Mutating an antibody Fv against a DUF6074 family protein

The target, a DUF6074 family protein from Methylobacteriaceae: MAAILAFPLARRRGLIRKQGARLAEMPPREAEKHLAYLLRQQGEAMGRRGLDPAEIERQVAALETAVRCEIVRNLASYGGAA

The starting Fv: VH: EVQLQESGPSLVKPSQTLSLTCSVTGDSITSEFFSWIRKFPGNKLEYMGYIGSRGYTNYHPSLKSRISITRDTSKNQHYLQLSSVTTEDTATYYCANFDDDYWGEGTLVTVSA VL: DIVLTQSPATLSVTPGDSVSLSCRASQSVRKYLHWYQQKSHESPRLLIKYASELESGIPSRFSGSGSGTDFTLSINSVETEDFGMYFCQQDYGNVVTFGGGTKLEIK

This is the structural model for those sequences.
Amino acid sequence: MAAILAFPLARRRGLIRKQGARLAEMPPREAEKHLAYLLRQQGEAMGRRGLDPAEIERQVAALETAVRCEIVRNLASYGGAA
Amino acid sequence: EVQLQESGPSLVKPSQTLSLTCSVTGDSITSEFFSWIRKFPGNKLEYMGYIGSRGYTNYHPSLKSRISITRDTSKNQHYLQLSSVTTEDTATYYCANFDDDYWGEGTLVTVSA
Amino acid sequence: DIVLTQSPATLSVTPGDSVSLSCRASQSVRKYLHWYQQKSHESPRLLIKYASELESGIPSRFSGSGSGTDFTLSINSVETEDFGMYFCQQDYGNVVTFGGGTKLEIK
Repeated sequence: MAAILAFPLARRRGLIRKQGARLAEMPPREAEKHLAYLLRQQGEAMGRRGLDPAEIERQVAALETAVRCEIVRNLASYGGAA
Repeated sequence: EVQLQESGPSLVKPSQTLSLTCSVTGDSITSEFFSWIRKFPGNKLEYMGYIGSRGYTNYHPSLKSRISITRDTSKNQHYLQLSSVTTEDTATYYCANFDDDYWGEGTLVTVSA
Repeated sequence: DIVLTQSPATLSVTPGDSVSLSCRASQSVRKYLHWYQQKSHESPRLLIKYASELESGIPSRFSGSGSGTDFTLSINSVETEDFGMYFCQQDYGNVVTFGGGTKLEIK
């Protein structure tokens, strides 16, 4: 049985774009700390909604990958190597 | 409260691989990043790299070809491997939860023929 | 890599003296500069984070100032327990780096 997502797909894309842009403007280590905090908060929220641990891990991993890709996209939007 | 402890050999021969284990005990960890730092004779510190709780790693560029930081979440352990060591790798090695300022006691590793 | 240059290399003082330790970065690290203390046979201990924020449990005689490239750690009325090594550390760049350290020793 598939677990229910914590929030709508469209809102999740908005979160990813906002966080990717925000984190791309930070120093790398600071960005890593904020990303870790975001992922922990999202996982805890899913746990409060009753998702099982394996599904939480899958969704948190997917969110991490998506945000990291968005960070790279934002850094690359200036047209190449800096 | 978190406690970190390094373990591994204190003497390694040149060209071998240095392998260290960091054992983490306790709870209430707010940061999920675990780092390796070393202190050379003469009190110079070098940040070697980190691993996050989800396996993402970042290494000092000068070590990138020789370093591997890995983890075993089921054992609460993190591992450092540094290949092709020379006497210049003689140092005290620390594992740390750097962001929350938890450090192991450090372990001196001497690289000598 | 961002190079952190600490001066002086050694500072010899009498307990009760007030001292300042300098850390200069090769390029701006904004406020992402932190100070550590390491006494003999101990692990490093965080004193100051983000240039001027005193870490919990650290005595108020320690303070930090600066931003960009020039930073100062100040110790008002040095106590015998303060002797040891002091390092600055930055995490603004892609590579975390430490300064070379200042040894605070008894005169």

The site was mostly helical and highly charged, running from target Pro27 to Arg40, with a second stretch from Val60 to Arg68. Numbering is sequential along each chain, and antibody residues are marked heavy or light. All structures and outcomes here were computed, with no experimental check.

The first variant was heavy Y50H/Y56K/D99E, and predicted binding declined. Heavy Tyr50 had grazed target Glu32, heavy Tyr56 had rested against Glu32 and Arg68, and heavy Asp99 had formed a salt bridge with Arg29. The variant could not be placed reliably, though a lysine near target Arg68 might have been repelled.

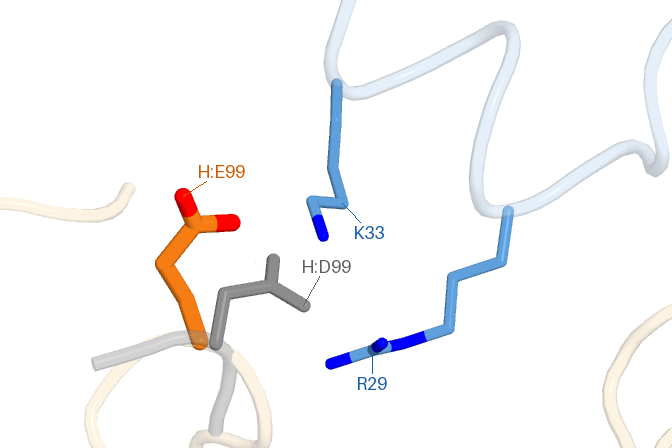
Heavy D99E beside target Arg29 and Lys33, with the old side chain gray, the new one orange and the target blue. Dashes in these pictures mark polar contacts in a single prediction; the description keeps to bonds found in a majority of the models.

The modelled affinity of heavy T30A/R54H came out behind the starting design. Heavy Thr30 had made a backbone hydrogen bond to target Arg40, while heavy Arg54 had paired with Glu57 and Glu64. No dependable pose emerged, but histidine, shorter and mostly neutral, would be a poor substitute in those salt bridges.

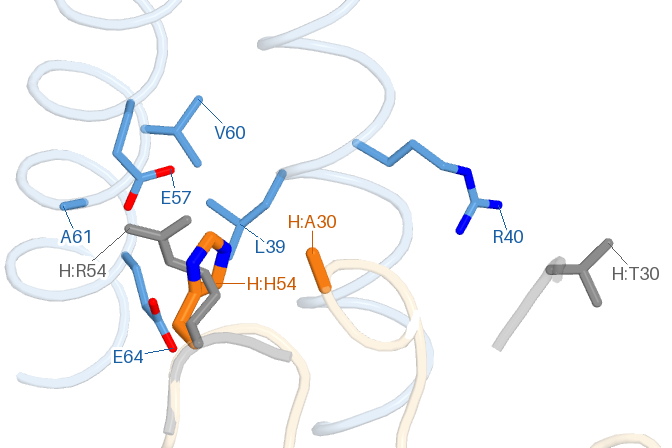
Heavy R54H/T30A overlaid on the earlier pose, near target Arg40, Glu57 and Glu64.

Heavy F33N/R54V with light G93R seemed to lower predicted affinity. Heavy Phe33 had lain against target Glu32 and Ala36, and light Gly93 had brushed Pro28. The new arrangement was uncertain, though valine could not have kept heavy Arg54's charge pairing.

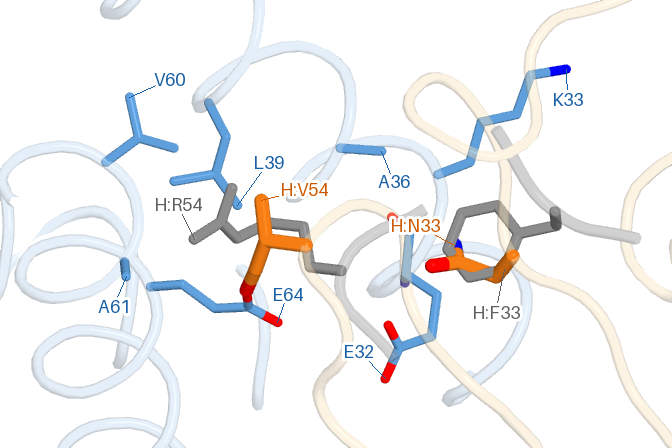
Heavy R54V/F33N with target Glu32, Ala36 and Glu64.

Heavy T30A/D99E with light Y32F was predicted to make a poorer binder. Light Tyr32 had sat against target Pro27 and Glu30. Although its ring and the charge at heavy 99 were preserved, no trustworthy pose was found, leaving the cause unclear.

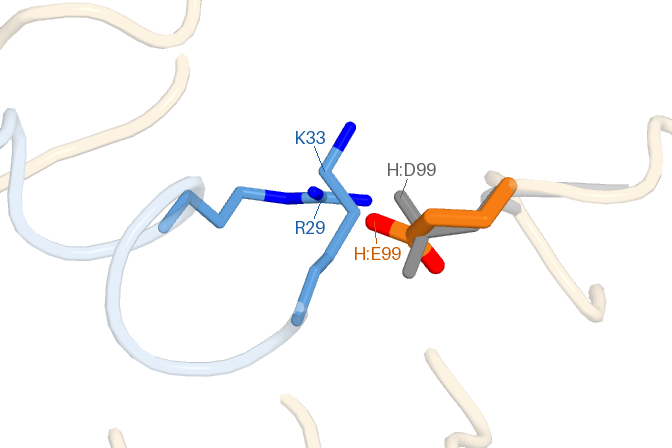
Heavy D99E overlaid on the earlier pose, beside target Arg29 and Lys33.

Next came heavy F33H with light Y32Q/Y92R, and computed binding weakened. Both light tyrosines had covered target Pro27, and aromatic rings generally stack well on proline. Losing them may have mattered, but the variant's own contacts were unresolved.

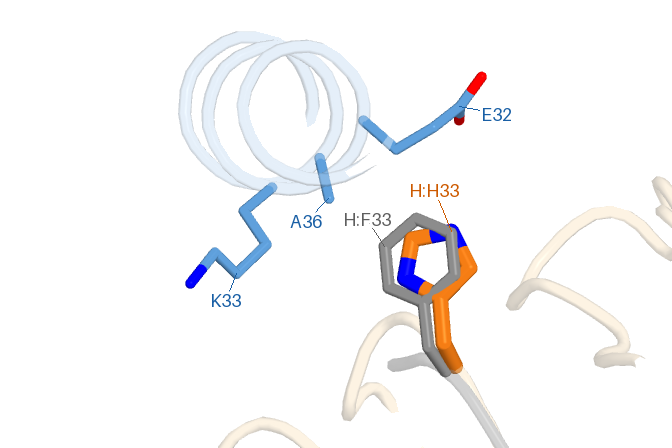
Heavy F33H overlaid on the earlier pose, near target Glu32, Lys33 and Ala36.

In predicted affinity, heavy Y56H with light Y32G/V96I also fell behind. It shrank the ring against target Arg68, removed one from Pro27 and enlarged light Val96, which had touched Arg29. Without a reliable pose, lost surface and crowding both remained possible.

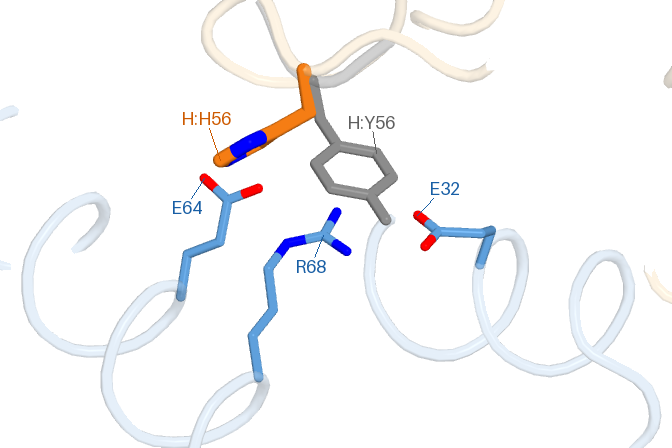
Heavy Y56H overlaid on the earlier pose, with target Glu32, Glu64 and Arg68.

Heavy G52N/S53V with light D91E appeared to leave predicted affinity far higher, and became the best design so far. Heavy Asn52 formed a hydrogen bond to target Glu64, where glycine had made no lasting contact. Heavy position 53 stayed off the target. Light Asp91 had paired with Arg29; the longer glutamate still lay against it but paired with Lys33, despite approaching the like-charged Glu30. Heavy Arg54 lost its bridge to Glu57. The new polar contacts plausibly helped, though no mutation was tested alone.

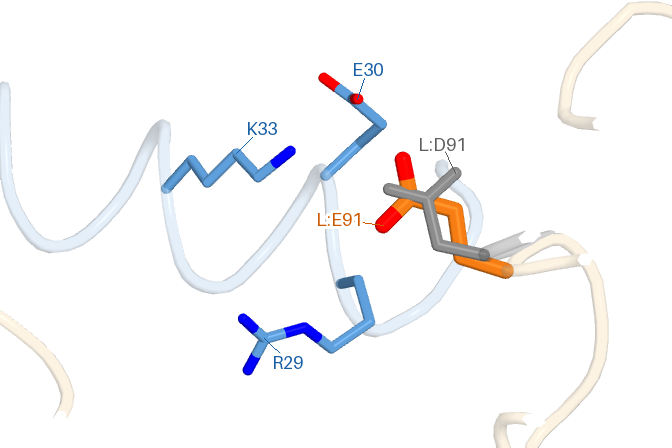
Light D91E among target Arg29, Glu30 and Lys33.

Against this new best, heavy T30A/F33M was predicted to bind less well. Heavy Thr30's marginal contact with target Arg40 vanished. Heavy Phe33 had covered Glu32, Lys33 and Ala36, whereas methionine lay against Arg29 and Glu32. Either change could have been responsible.

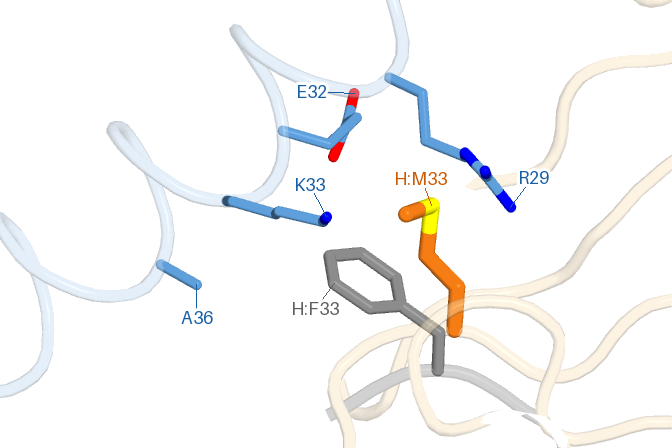
Heavy F33M with target Arg29, Glu32, Lys33 and Ala36.

With heavy R54I/Y56V and light Y92F, predicted binding declined steeply. Heavy Arg54 had rested on target Leu39 and paired with Glu64, heavy Tyr56 had hydrogen bonded to Arg68, and light Tyr92 had covered Pro27. No reliable pose remained, perhaps because isoleucine and valine could supply neither polar interaction.

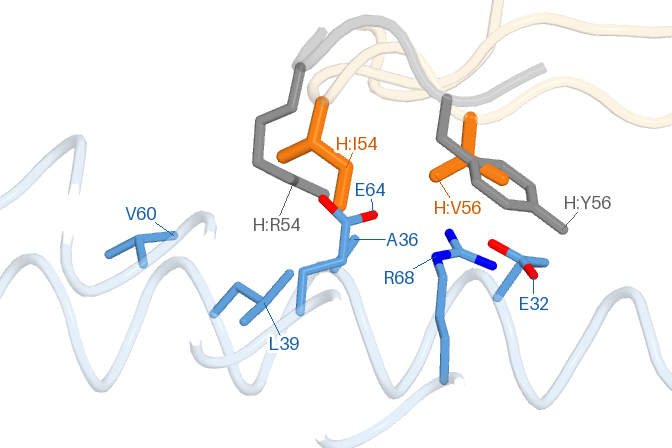
Heavy R54I/Y56V overlaid on the earlier pose, near target Leu39, Glu64 and Arg68.

The computed affinity of heavy T30Q with light Y32G/E91Q came out far behind the best design so far. It altered a residue grazing target Arg40, stripped a ring from Pro27 and Glu30, and neutralized Lys33's partner. The pose was uncertain, but the lost ring and charge were reasonable suspects.

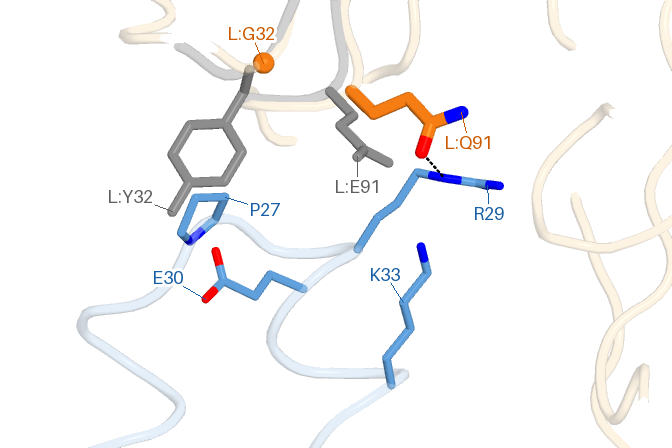
Light E91Q/Y32G with target Pro27, Arg29, Glu30 and Lys33.

Heavy F33M/D100L with light N94D seemed to raise predicted affinity, and was carried forward. Heavy Met33 kept only target Glu32 of the phenylalanine's partners. Heavy position 100 stayed clear of the target, and light 94 still only brushed Pro28. Elsewhere, heavy Tyr47 and the heavy Phe98 backbone gained hydrogen bonds to Arg29, while salt bridges from heavy Asp99 to Arg29 and from heavy Glu32 to Arg40 disappeared. The mutated residues' contacts did not explain the gain, and F33M had also appeared in a losing variant.

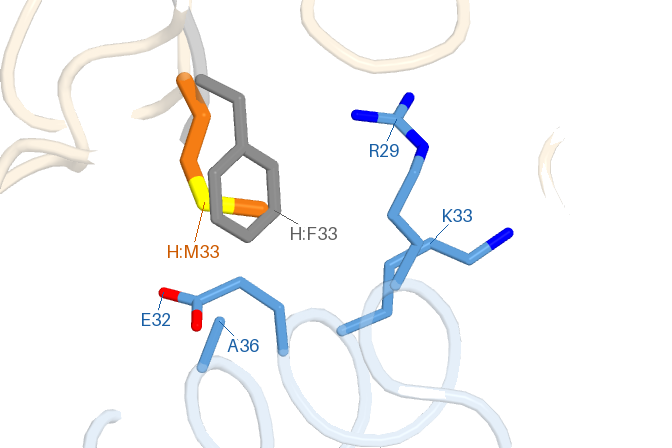
Heavy F33M beside target Arg29, Glu32, Lys33 and Ala36.

Against that design, heavy Y56Q with light Y92I was predicted to be a much poorer binder. Heavy Gln56 only skimmed target Glu64 and Arg68, where tyrosine had lain against Arg68, while light Ile92 kept contact with Pro27. Hydrogen bonds from heavy Tyr50 to target Glu32 and from heavy Asn52 to Glu64 also went. The ring at heavy 56 may therefore have steadied its whole loop.

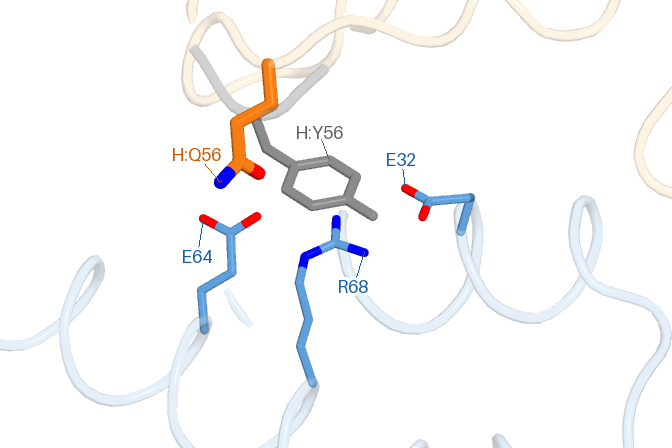
Heavy Y56Q with target Glu32, Glu64 and Arg68.

Heavy S31D/F34W followed, and predicted binding improved, making it the best design so far. Neither original residue had made steady contact with the target. Heavy Asp31 now formed a salt bridge with target Arg40, while heavy Trp34 stayed off the interface. Pairing that arginine was the likeliest explanation, although the tryptophan could have helped indirectly.

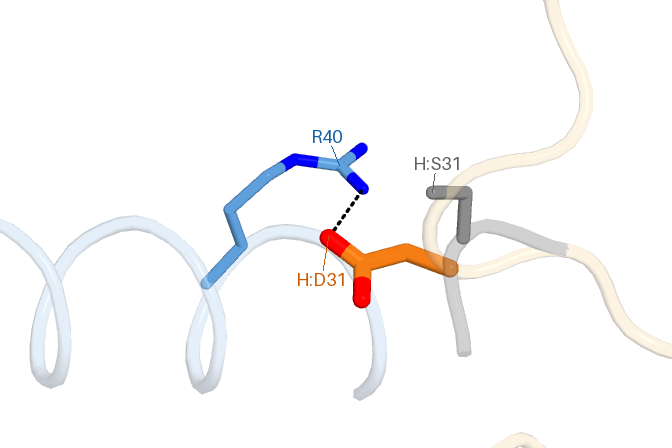
Heavy S31D next to target Arg40.

In modelled affinity, heavy N52D with light Y32R/Y92Q trailed that design badly. It put a negative charge where heavy Asn52 had bonded to target Glu64, and removed both rings from Pro27. No dependable pose was found, but repulsion and lost packing would both fit.

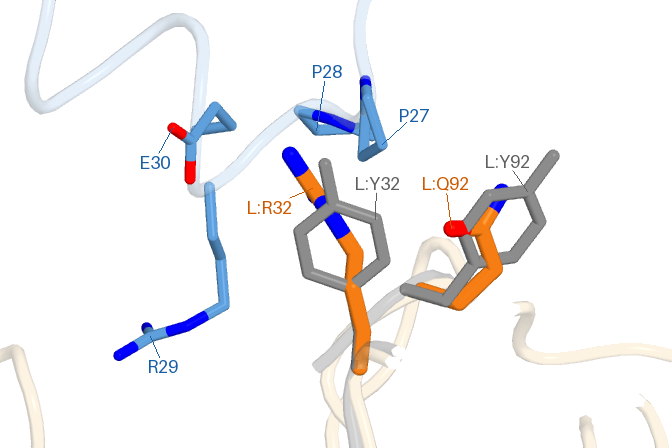
Light Y32R/Y92Q overlaid on the earlier pose, near target Pro27, Pro28, Arg29 and Glu30.

Heavy F98R with light Y92K appeared to leave predicted affinity far lower. Heavy Phe98 had nestled against target Arg29, Glu32 and Lys33, with a backbone hydrogen bond to Arg29. The arginine merely grazed Pro28, light Lys92 lost Pro27, and the pose shifted, bringing heavy Arg54 near the like-charged Arg68. Extra positive charge probably suited the Arg29 and Lys33 patch poorly.

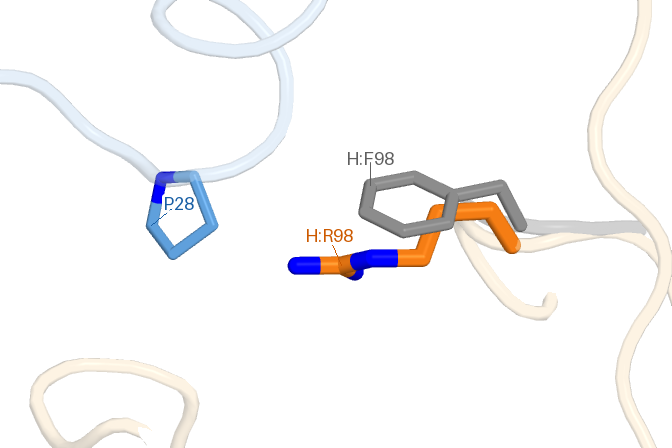
Heavy F98R near target Pro28, with the old binder overlaid on the new pose.

The best design overall carried heavy S31D/F33M/F34W/G52N/S53V/D100L and light D91E/N94D. It was predicted to bind far better than the start, with a confidently modelled interface.

Its sequence: VH: EVQLQESGPSLVKPSQTLSLTCSVTGDSITDEMWSWIRKFPGNKLEYMGYINVRGYTNYHPSLKSRISITRDTSKNQHYLQLSSVTTEDTATYYCANFDLDYWGEGTLVTVSA VL: DIVLTQSPATLSVTPGDSVSLSCRASQSVRKYLHWYQQKSHESPRLLIKYASELESGIPSRFSGSGSGTDFTLSINSVETEDFGMYFCQQEYGDVVTFGGGTKLEIK

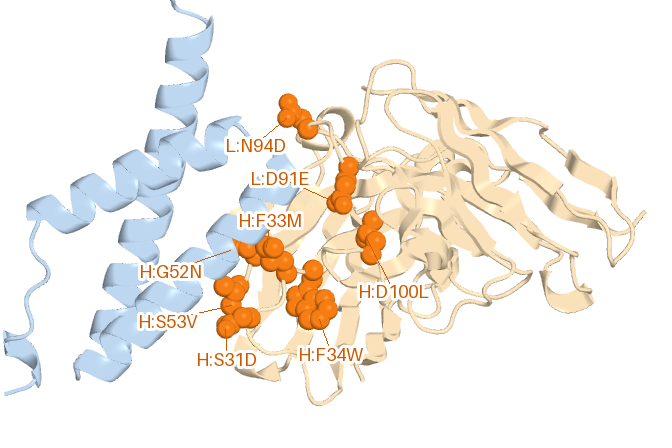
The whole final complex, with the target pale blue, the binder pale orange and side chains differing from the start as orange spheres.

The predictions favored acidic partners for the target's basic residues: heavy Asp31 for Arg40, heavy Asp99 for Lys33, and light Glu91, which ended up paired with Arg29. At target Glu64 they favored hydrogen bond donors, namely neutral heavy Asn52 and long, positive heavy Arg54, which also lay along Leu39, Val60 and Ala61. Aromatic rings carried much of the packing, with light Tyr32 and Tyr92 on Pro27, heavy Tyr56 on Arg68, and heavy Phe98 amid Arg29, Glu32 and Lys33. Tyrosine hydrogen bonds completed the site, from heavy 47 to target Arg29, heavy 50 to Glu32 and light 50 to Lys33.

They disfavored replacing those packing rings, shortening heavy Arg54, neutralizing light Glu91, or placing like charges near target Glu64 or Arg29. Since every variant combined mutations, each of these preferences remains an inference.